A tryptophan sits in the middle of this site on the UPF0147 protein MTH_1407 from Methanothermobacter thermautotrophicus, surrounded by a mostly helical surface of acidic, hydrophobic and small polar side chains. The binder is a 91-residue miniprotein. All structures here are computed, and the binding effects estimated from them have not been tested by experiment.

Target sequence: MNINIILYSSRIQQGGLNMSNETFNRVSEILRHIMEDNSVPRNIRRAAEESNEILNNPDEDSTVRASTVISILDEISNDPNIPIHARTLVWEILSELESIRE

Starting binder: DEERIRERFEVIERMIERLRRLAPPTERAARILRFLRAPQAFVRELIEQGEDDEIILEVRATQAKVIRPYAQLLISPEQVEELMAEWDRLQ

A model of the two together, with the target as the first chain:
Amino acid sequence: MNINIILYSSRIQQGGLNMSNETFNRVSEILRHIMEDNSVPRNIRRAAEESNEILNNPDEDSTVRASTVISILDEISNDPNIPIHARTLVWEILSELESIRE
Amino acid sequence: DEERIRERFEVIERMIERLRRLAPPTERAARILRFLRAPQAFVRELIEQGEDDEIILEVRATQAKVIRPYAQLLISPEQVEELMAEWDRLQ
């Protein structure tokens, strides 16, 4: 059998232990969509980029990374200039990250 | 469609108020309640402005995604199921 089957099996075994990683991967994907969307104002795209860098920093605890990104996105969520599609994505990200915090 | 949109708006208002009453008096709970209220306030604005139903429904789809996760952080599993029963009835 091949390497893909082995990797799939290892991932299944670690499913419960990787709850934070799965959430961060989903959030990172959403953040990349925002930061790459030129219809989104530059300050919002920059906040998304900074947030993505923070989430992918392996030197910081996952709870701290989540709390920091929540603070950044909460601040920009009050910006009236966010287009609707980006605003809904920010709300989804906030709900995902709150589930990680204690 | 307008009648259905207004009805669902009122259900969500009742759910958020119920969450407020049941939630612990913590800073985290207050922040989560603020996060729940922001989309609701935005939907109210869209309805008052006569916005296209399709756009309002798109925002409401996000509300549907976030209500249960937030409720699970605020109240007991039994209370979550009681809260969500009213929402599930409208689905």
């Amino acid at each position: 059998m091949n390497i893909n089957i082995i990797l799939y099996s290892s991932r299944i075994q670690q499913g419960g232990l990787n709850m934070s990683n799965e959430t961060f991967n989903r959030v990172s994907e959403i953040l990349r969509h925002i930061m790459e969307d030129n219809s989104v104002p530059r300050n919002i795209r920059r906040a998304a980029e900074e947030s993505n860098e923070i989430l992918n920093n392996p030197d910081e605890d996952s709870t701290v990374r989540a709390s920091t990104v929540i603070s950044i996105l909460d601040e920009i969520s009050n910006d009236p200039n966010i287009p609707i599609h980006a605003r809904t994505l920010v709300w989804e990200i906030l709900s995902e990250l709150e589930s990680i915090r204690e | 469609d307008e009648e259905r949109i207004r009805e669902r708006f009122e259900v969500i208002e009742r759910m958020i108020e119920r969450l407020r009453r049941l939630a612990p008096p913590t800073e985290r709970a207050a922040r989560i309640l603020r996060f729940l209220r922001a989309p609701q306030a935005f939907v109210r604005e869209l309805i008052e402005q006569g916005e296209d139903d399709e756009i309002i429904l798109e925002v409401r789809a996000t509300q549907a995604k976030v209500i249960r996760p937030y409720a699970q952080l605020l109240i007991s599993p039994e209370q979550v199921e009681e809260l969500m029963a009213e929402w599930d009835r409208l689905q």

The binder uses its second and third helices. Its P39, F42, V59 and T62 gather around target W91, while its R28, R31, I32, F35, Y70 and L73 converge on target E98. Binder R34 and K65 form salt bridges with target D74 and E92, respectively. Each mutant is made from the best design so far, the incumbent, and compared with it. Swaps always refer to binder residues.

P39→F replaces a helix 2 proline that rests against target W91. Predicted affinity is far lower. The phenylalanine touches target T88 as well as W91, but the salt bridges from binder R28 to target E98 and from binder R34 to target D74 disappear. A large, rigid ring probably needs more room than this spot offers and shifts the rest of the helix.

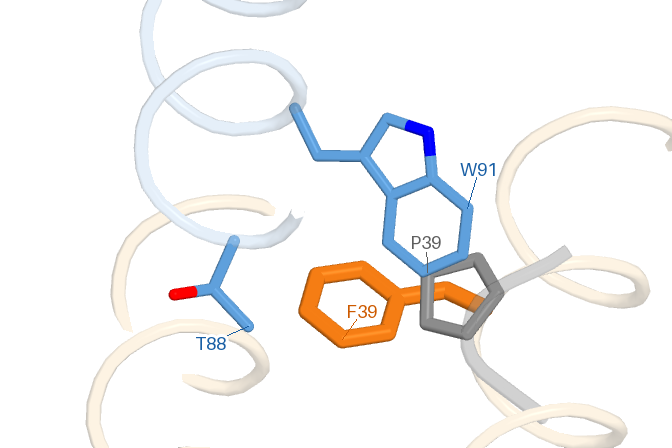
P39→F beside target T88 and W91, with the old side chain in gray, the new one in orange and target residues in blue. Throughout, dashed lines are the polar contacts of just the one model drawn; only those that persist from model to model count as bonds in the text.

P69→N changes a proline in helix 3 that only grazes target S99. The swap is computed to be favorable, and this mutant becomes the incumbent. The asparagine hydrogen bonds to target S95, and farther away binder L46 and E51 meet target I84, although binder F35 and F42 lose some packing. The gain may come from the new bond, from relieving the helix of a proline, or both.

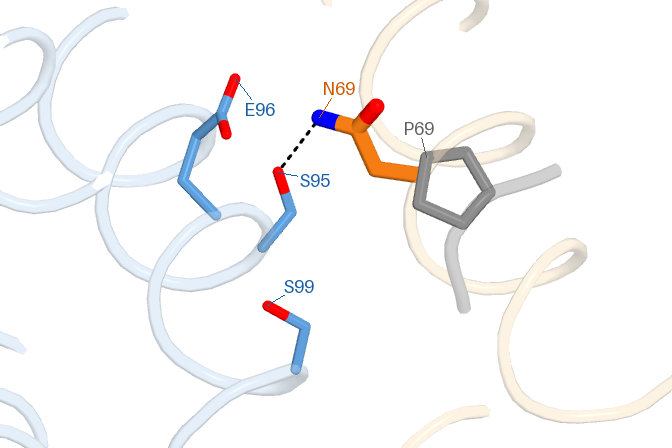
P69→N with target S95, E96 and S99.

Q40→R alters a helix 2 residue that has no consistent contact with the target. Predicted affinity is essentially unchanged, and Q40 stays. The arginine finds no partner either, which likely explains the result despite some reshuffled packing nearby.

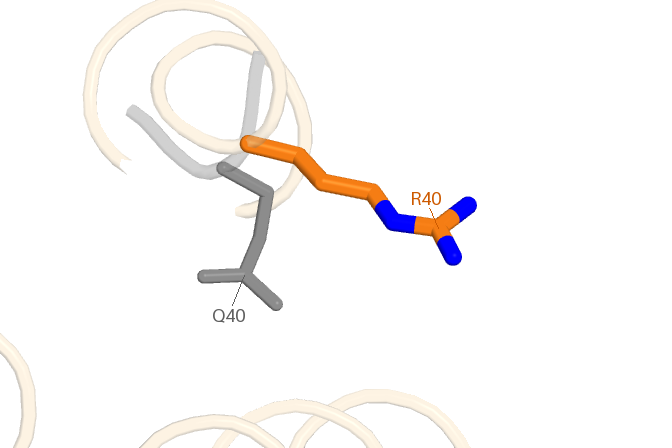
Q40→R, with no target residue near enough to be drawn.

V66→H replaces a helix 3 valine lying against target W91 and S95. The mutant is a poorer predicted binder. Histidine keeps both contacts and adds a hydrogen bond to target E92, but binder V59 and T62 leave target T88, and binder I55 leaves target I84. The larger side chain seems to buy its local bond at the expense of packing earlier in the helix.

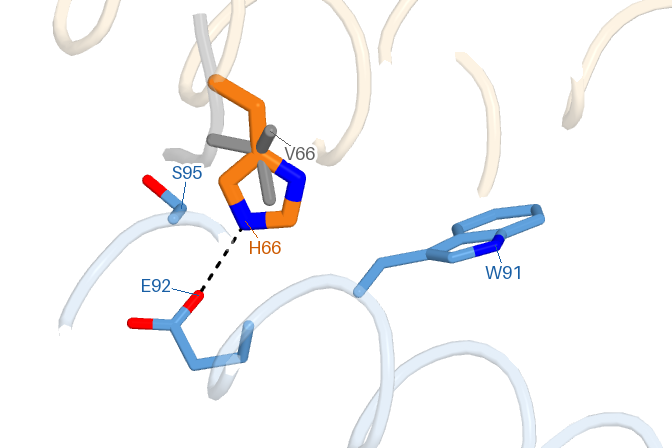
V66→H among target W91, E92 and S95.

N69→T exchanges the asparagine that hydrogen bonds to target S95. Predicted affinity is slightly higher, so T69 is carried forward. Threonine simply sits against target S95, without that bond. This suggests that the earlier gain owed more to removing proline, which lacks the backbone NH a regular helix uses, or to making contact with the serine, than to one particular hydrogen bond.

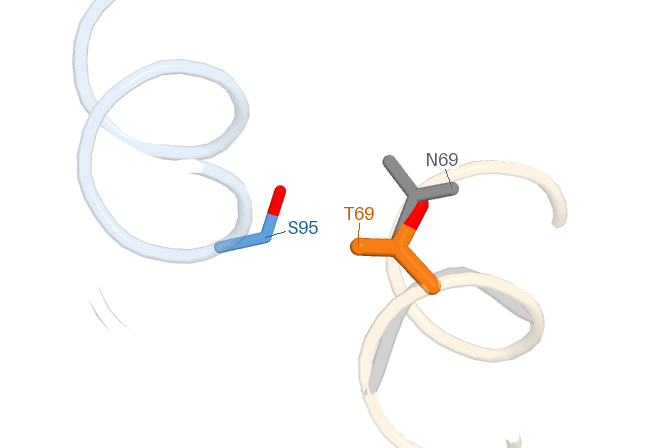
N69→T beside target S95, with the old binder superimposed on the new pose.

L73→T shortens a helix 3 side chain that covers target E98 and S99. This is expected to hurt badly. Threonine reaches only target S99, and binder R28 loses its hydrogen bond to the backbone of target E98 while binder I32 loses its packing there. A short, beta-branched residue apparently cannot support this end of the interface, and its weaker preference for helices may add to the cost.

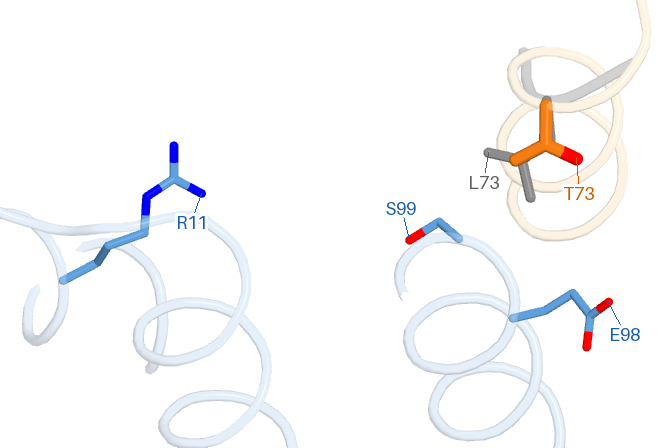
L73→T with target R11, E98 and S99.

K65→R changes the helix 3 lysine that pairs with target E92. The computed effect is neutral, and the incumbent stands. Arginine keeps the salt bridge and adds a hydrogen bond to target N4, while binder R28 loses contact with target E102. Either positive side chain appears adequate here.

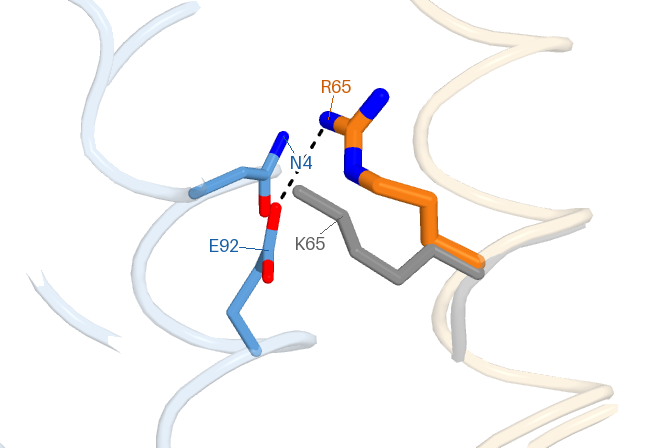
K65→R with target N4 and E92.

L73→Q puts an amide in place of the leucine over target E98 and S99. Predicted affinity holds about level, so leucine stays. Glutamine preserves both contacts and hydrogen bonds to the backbone of target S95 and S99. Set beside the threonine mutant, this suggests that position 73 needs enough length to reach target E98 more than it needs a purely hydrophobic side chain.

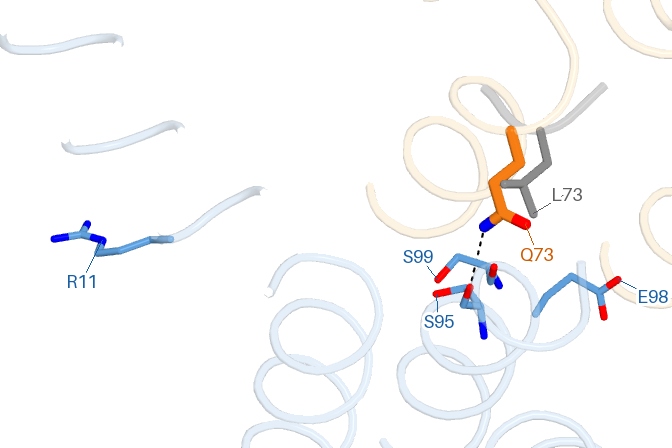
L73→Q with target R11, S95, E98 and S99.

T62→N replaces a helix 3 threonine that, in the incumbent, leans on target T88 and E92. The mutant is an equivalent predicted binder and is not kept. Asparagine hydrogen bonds to target E92 and the backbone of target T88, while binder Q63 slips off target W91. Polar groups give up bonds to water on binding, so the new bonds may bring little net gain.

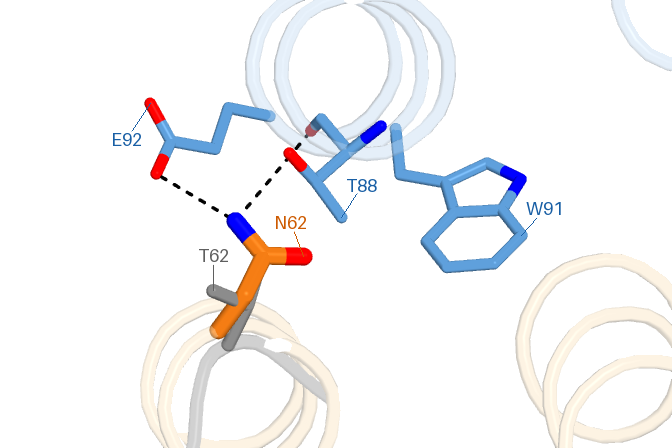
T62→N near target T88, W91 and E92.

E51→L changes a loop glutamate at the fringe of target I84. The swap is computed to be unfavorable. Leucine makes only the same glancing contact, and the binder loses R34's salt bridge to target D74 and Q63's contact with target W91. A hydrophobic residue probably earns little where it cannot be buried, though the local contacts do not explain those other losses.

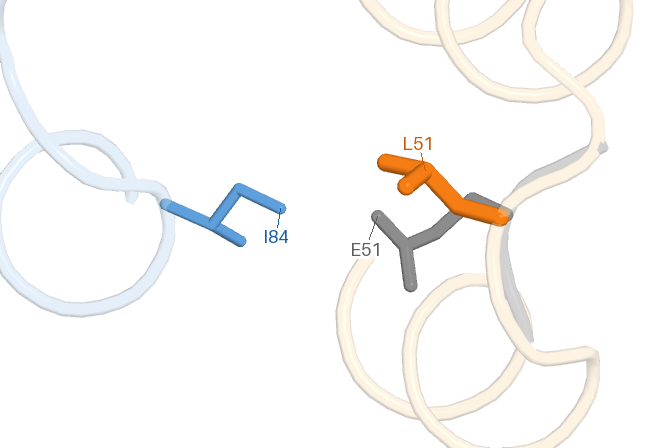
E51→L next to target I84.

R28→F replaces the helix 2 arginine that forms salt bridges with target E98 and E102 and hydrogen bonds to the backbone of E98. Predicted affinity is much lower. The modeled complex is too uncertain for any new contacts to be trusted. Phenylalanine supplies neither charge nor a hydrogen bond donor, so the binder has plausibly lost an anchor on the target's acidic end.

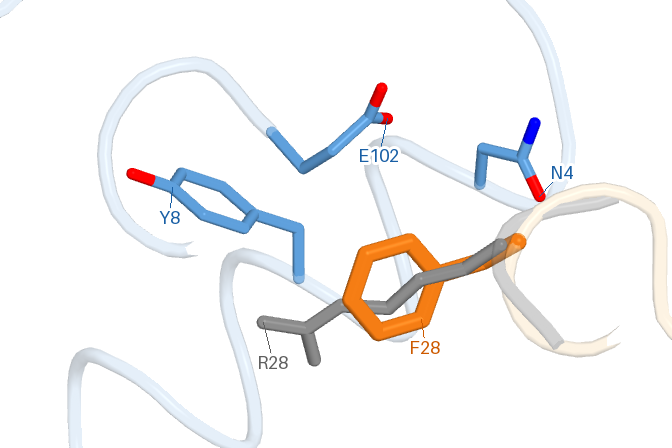
R28→F with target N4, Y8 and E102, the old binder superimposed on the new pose.

R28→H + R31→E + F35→K rewrites one face of helix 2. Beforehand, binder R28 pairs with target E98 and E102, binder R31 pairs with target E98 close to the like charge of target R101, and binder F35 lies on target I70 and D74. Predicted affinity hardly moves, and the incumbent remains. The histidine hydrogen bonds to target E98. The glutamate pairs with target R101 but sits near target E98, while the lysine bridges target D74 and E98 but sits near target R101. Attractions and repulsions may roughly balance. No single swap can be judged, but arginine at 28 is evidently replaceable in this polar combination.

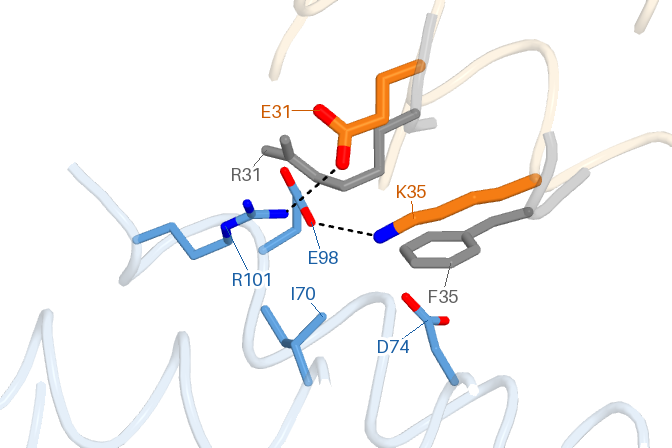
F35→K and R31→E with target I70, D74, E98 and R101.

R31→Q removes the charge from the arginine that pairs with target E98 and lies against target R101. The computed effect is negligible, so R31 is retained. Glutamine gives up the salt bridge and hydrogen bonds to target R101 instead. Losing an attraction and a repulsion together probably comes out about even.

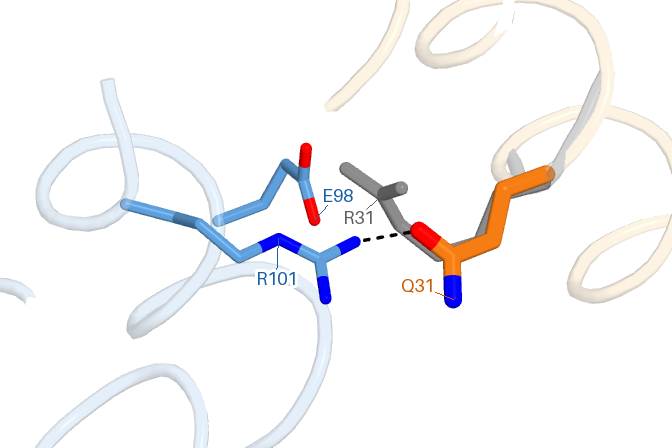
R31→Q with target E98 and R101.

R31→Y puts an aromatic ring at that same position between target E98 and R101. This is expected to hurt. Tyrosine rests on target E98 without a polar bond, and binder R28 loses both its salt bridge and its backbone hydrogen bond to that glutamate. Since glutamine is tolerated, the likely problem is the ring disturbing its neighbor, more than the missing charge.

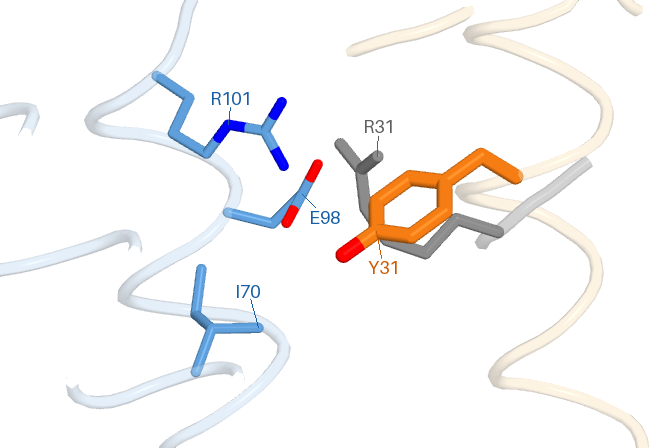
R31→Y with target I70, E98 and R101.

P39→Q replaces the proline against target W91 with a flexible polar residue. Predicted affinity is about the same, and the swap is not adopted. Glutamine still touches the tryptophan, while binder F35 shifts from target D74 toward W91 and L94. Glutamine can presumably bend into a space that phenylalanine cannot. Removing a helical proline is thus no automatic gain.

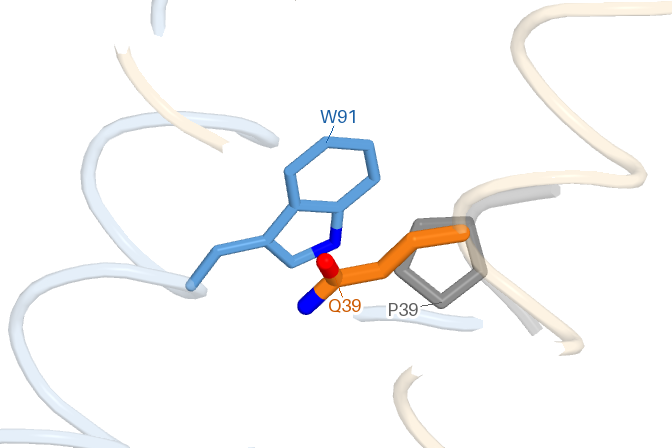
P39→Q beside target W91.

L46→Y enlarges a helix 2 residue in contact with target I84. The mutant is a comparable predicted binder, and leucine stays. Tyrosine keeps that contact as its neighbors trade places: binder V43 replaces F42 on target W91, and binder V59 replaces I55 on target I84. This edge seems able to accommodate a ring without profiting from it.

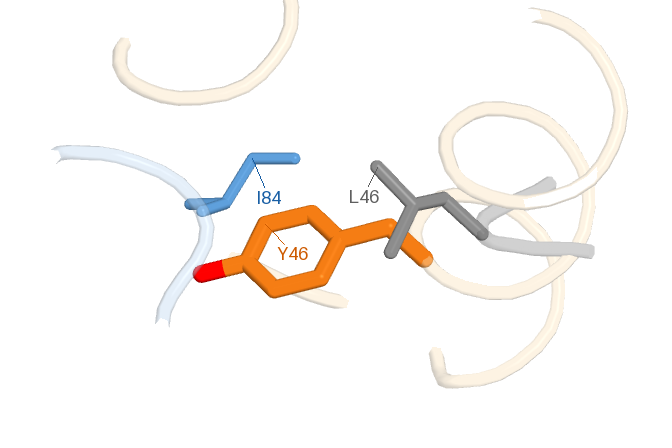
L46→Y beside target I84.

F35→R + P39→A + D53→P changes the phenylalanine on target I70 and D74, the proline on target W91, and an aspartate at the start of helix 3 with no lasting target contact. Predicted affinity is higher, and all three swaps enter the incumbent. The arginine forms salt bridges with both target D74 and E98, despite lying near target R101. The alanine keeps contact with target W91, and the new proline stays off the interface. Arginine plausibly suits the gap between two acids, alanine favors a helix, and proline is often comfortable in a helix's first turn. None is tested alone, so the credit belongs to the set.

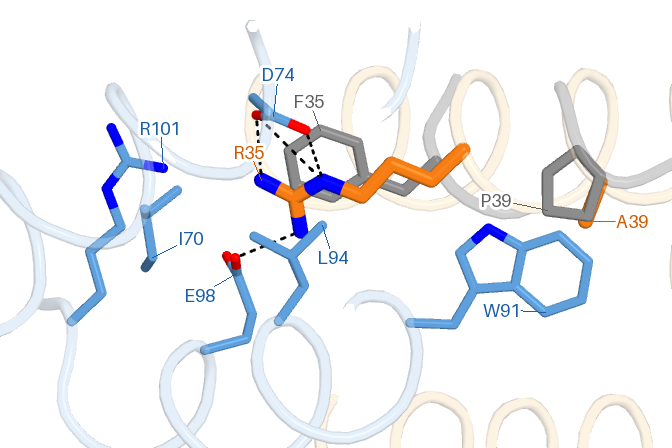
F35→R and P39→A with target I70, D74, W91, L94, E98 and R101.

K65→Y replaces the lysine that forms a salt bridge with target E92. The swap is computed to be neutral and is left out. Tyrosine hydrogen bonds to target E96 instead, and binder Y70 gains a bond to the backbone of target S95. These may compensate for the salt bridge, or the bridge may contribute little to begin with.

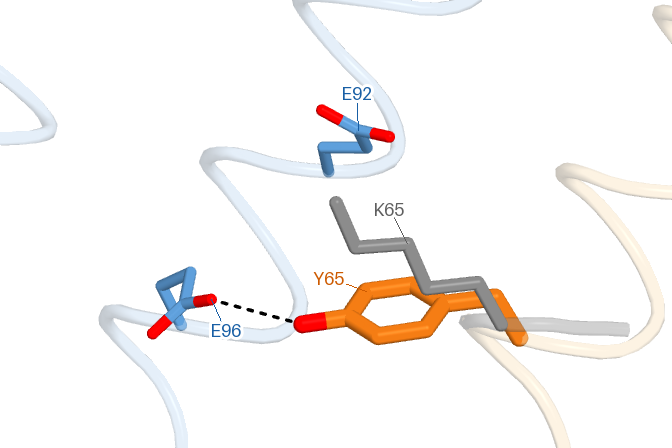
K65→Y with target E92 and E96.

Y70→S trims a helix 3 tyrosine that lies across target S95 and E98. Predicted affinity shows no clear change, and the incumbent keeps its tyrosine. Serine only brushes target S95, while binder R28 trades its salt bridge with target E98 for packing there and a bond to the backbone of target R101. The ring appears to matter less than its size suggests.

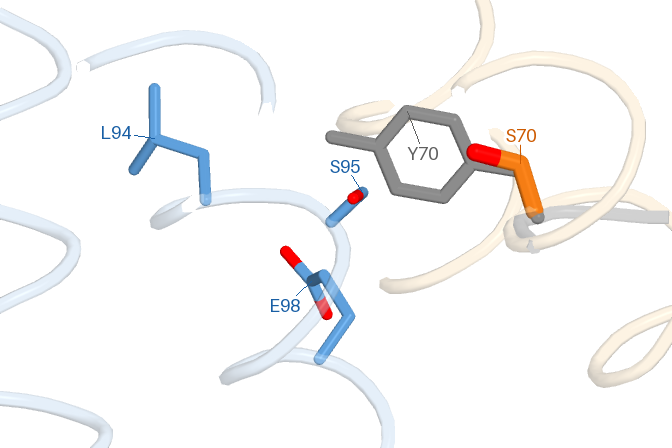
Y70→S with target L94, S95 and E98.

The best design overall carries F35→R + P39→A + D53→P + P69→T, with position 69 reached by way of asparagine. It is a far better predicted binder than the start, and its interface is modeled with confidence.

Final binder: DEERIRERFEVIERMIERLRRLAPPTERAARILRRLRAAQAFVRELIEQGEDPEIILEVRATQAKVIRTYAQLLISPEQVEELMAEWDRLQ

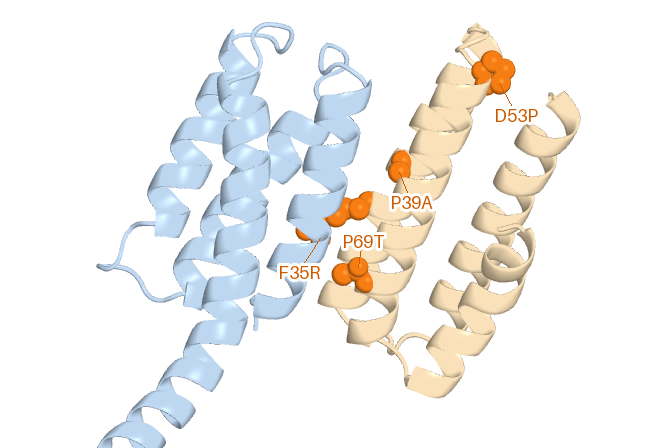
The final complex, with the target in pale blue, the binder in pale orange and side chains that differ from the start as orange spheres.

For this target, the predictions favor close packing around the tryptophan and a polar network over the nearby acids. Binder A39, F42, V59, Q63 and V66 surround target W91, with binder L46 and I55 extending the patch to target I84. Position 39 is best kept small or flexible, and compact valine is preferred to histidine at 66. Facing target D74 and E98, the favored arrangement has arginines at binder 28, 31 and 35, although glutamine serves at 31 and the benefit of R35 is seen only alongside A39 and P53. Along helix 3, the predictions prefer threonine or asparagine to proline at 69, against target S95, and a side chain at 73 long enough to reach target E98, such as leucine or glutamine. Binder positions 40, 46, 62, 65 and 70 tolerate the swaps tried.

The predictions argue against phenylalanine at binder 28 or 39, tyrosine at 31, threonine at 73 and leucine in the loop at 51. They also argue against chasing an extra hydrogen bond when it costs packing elsewhere on the helix.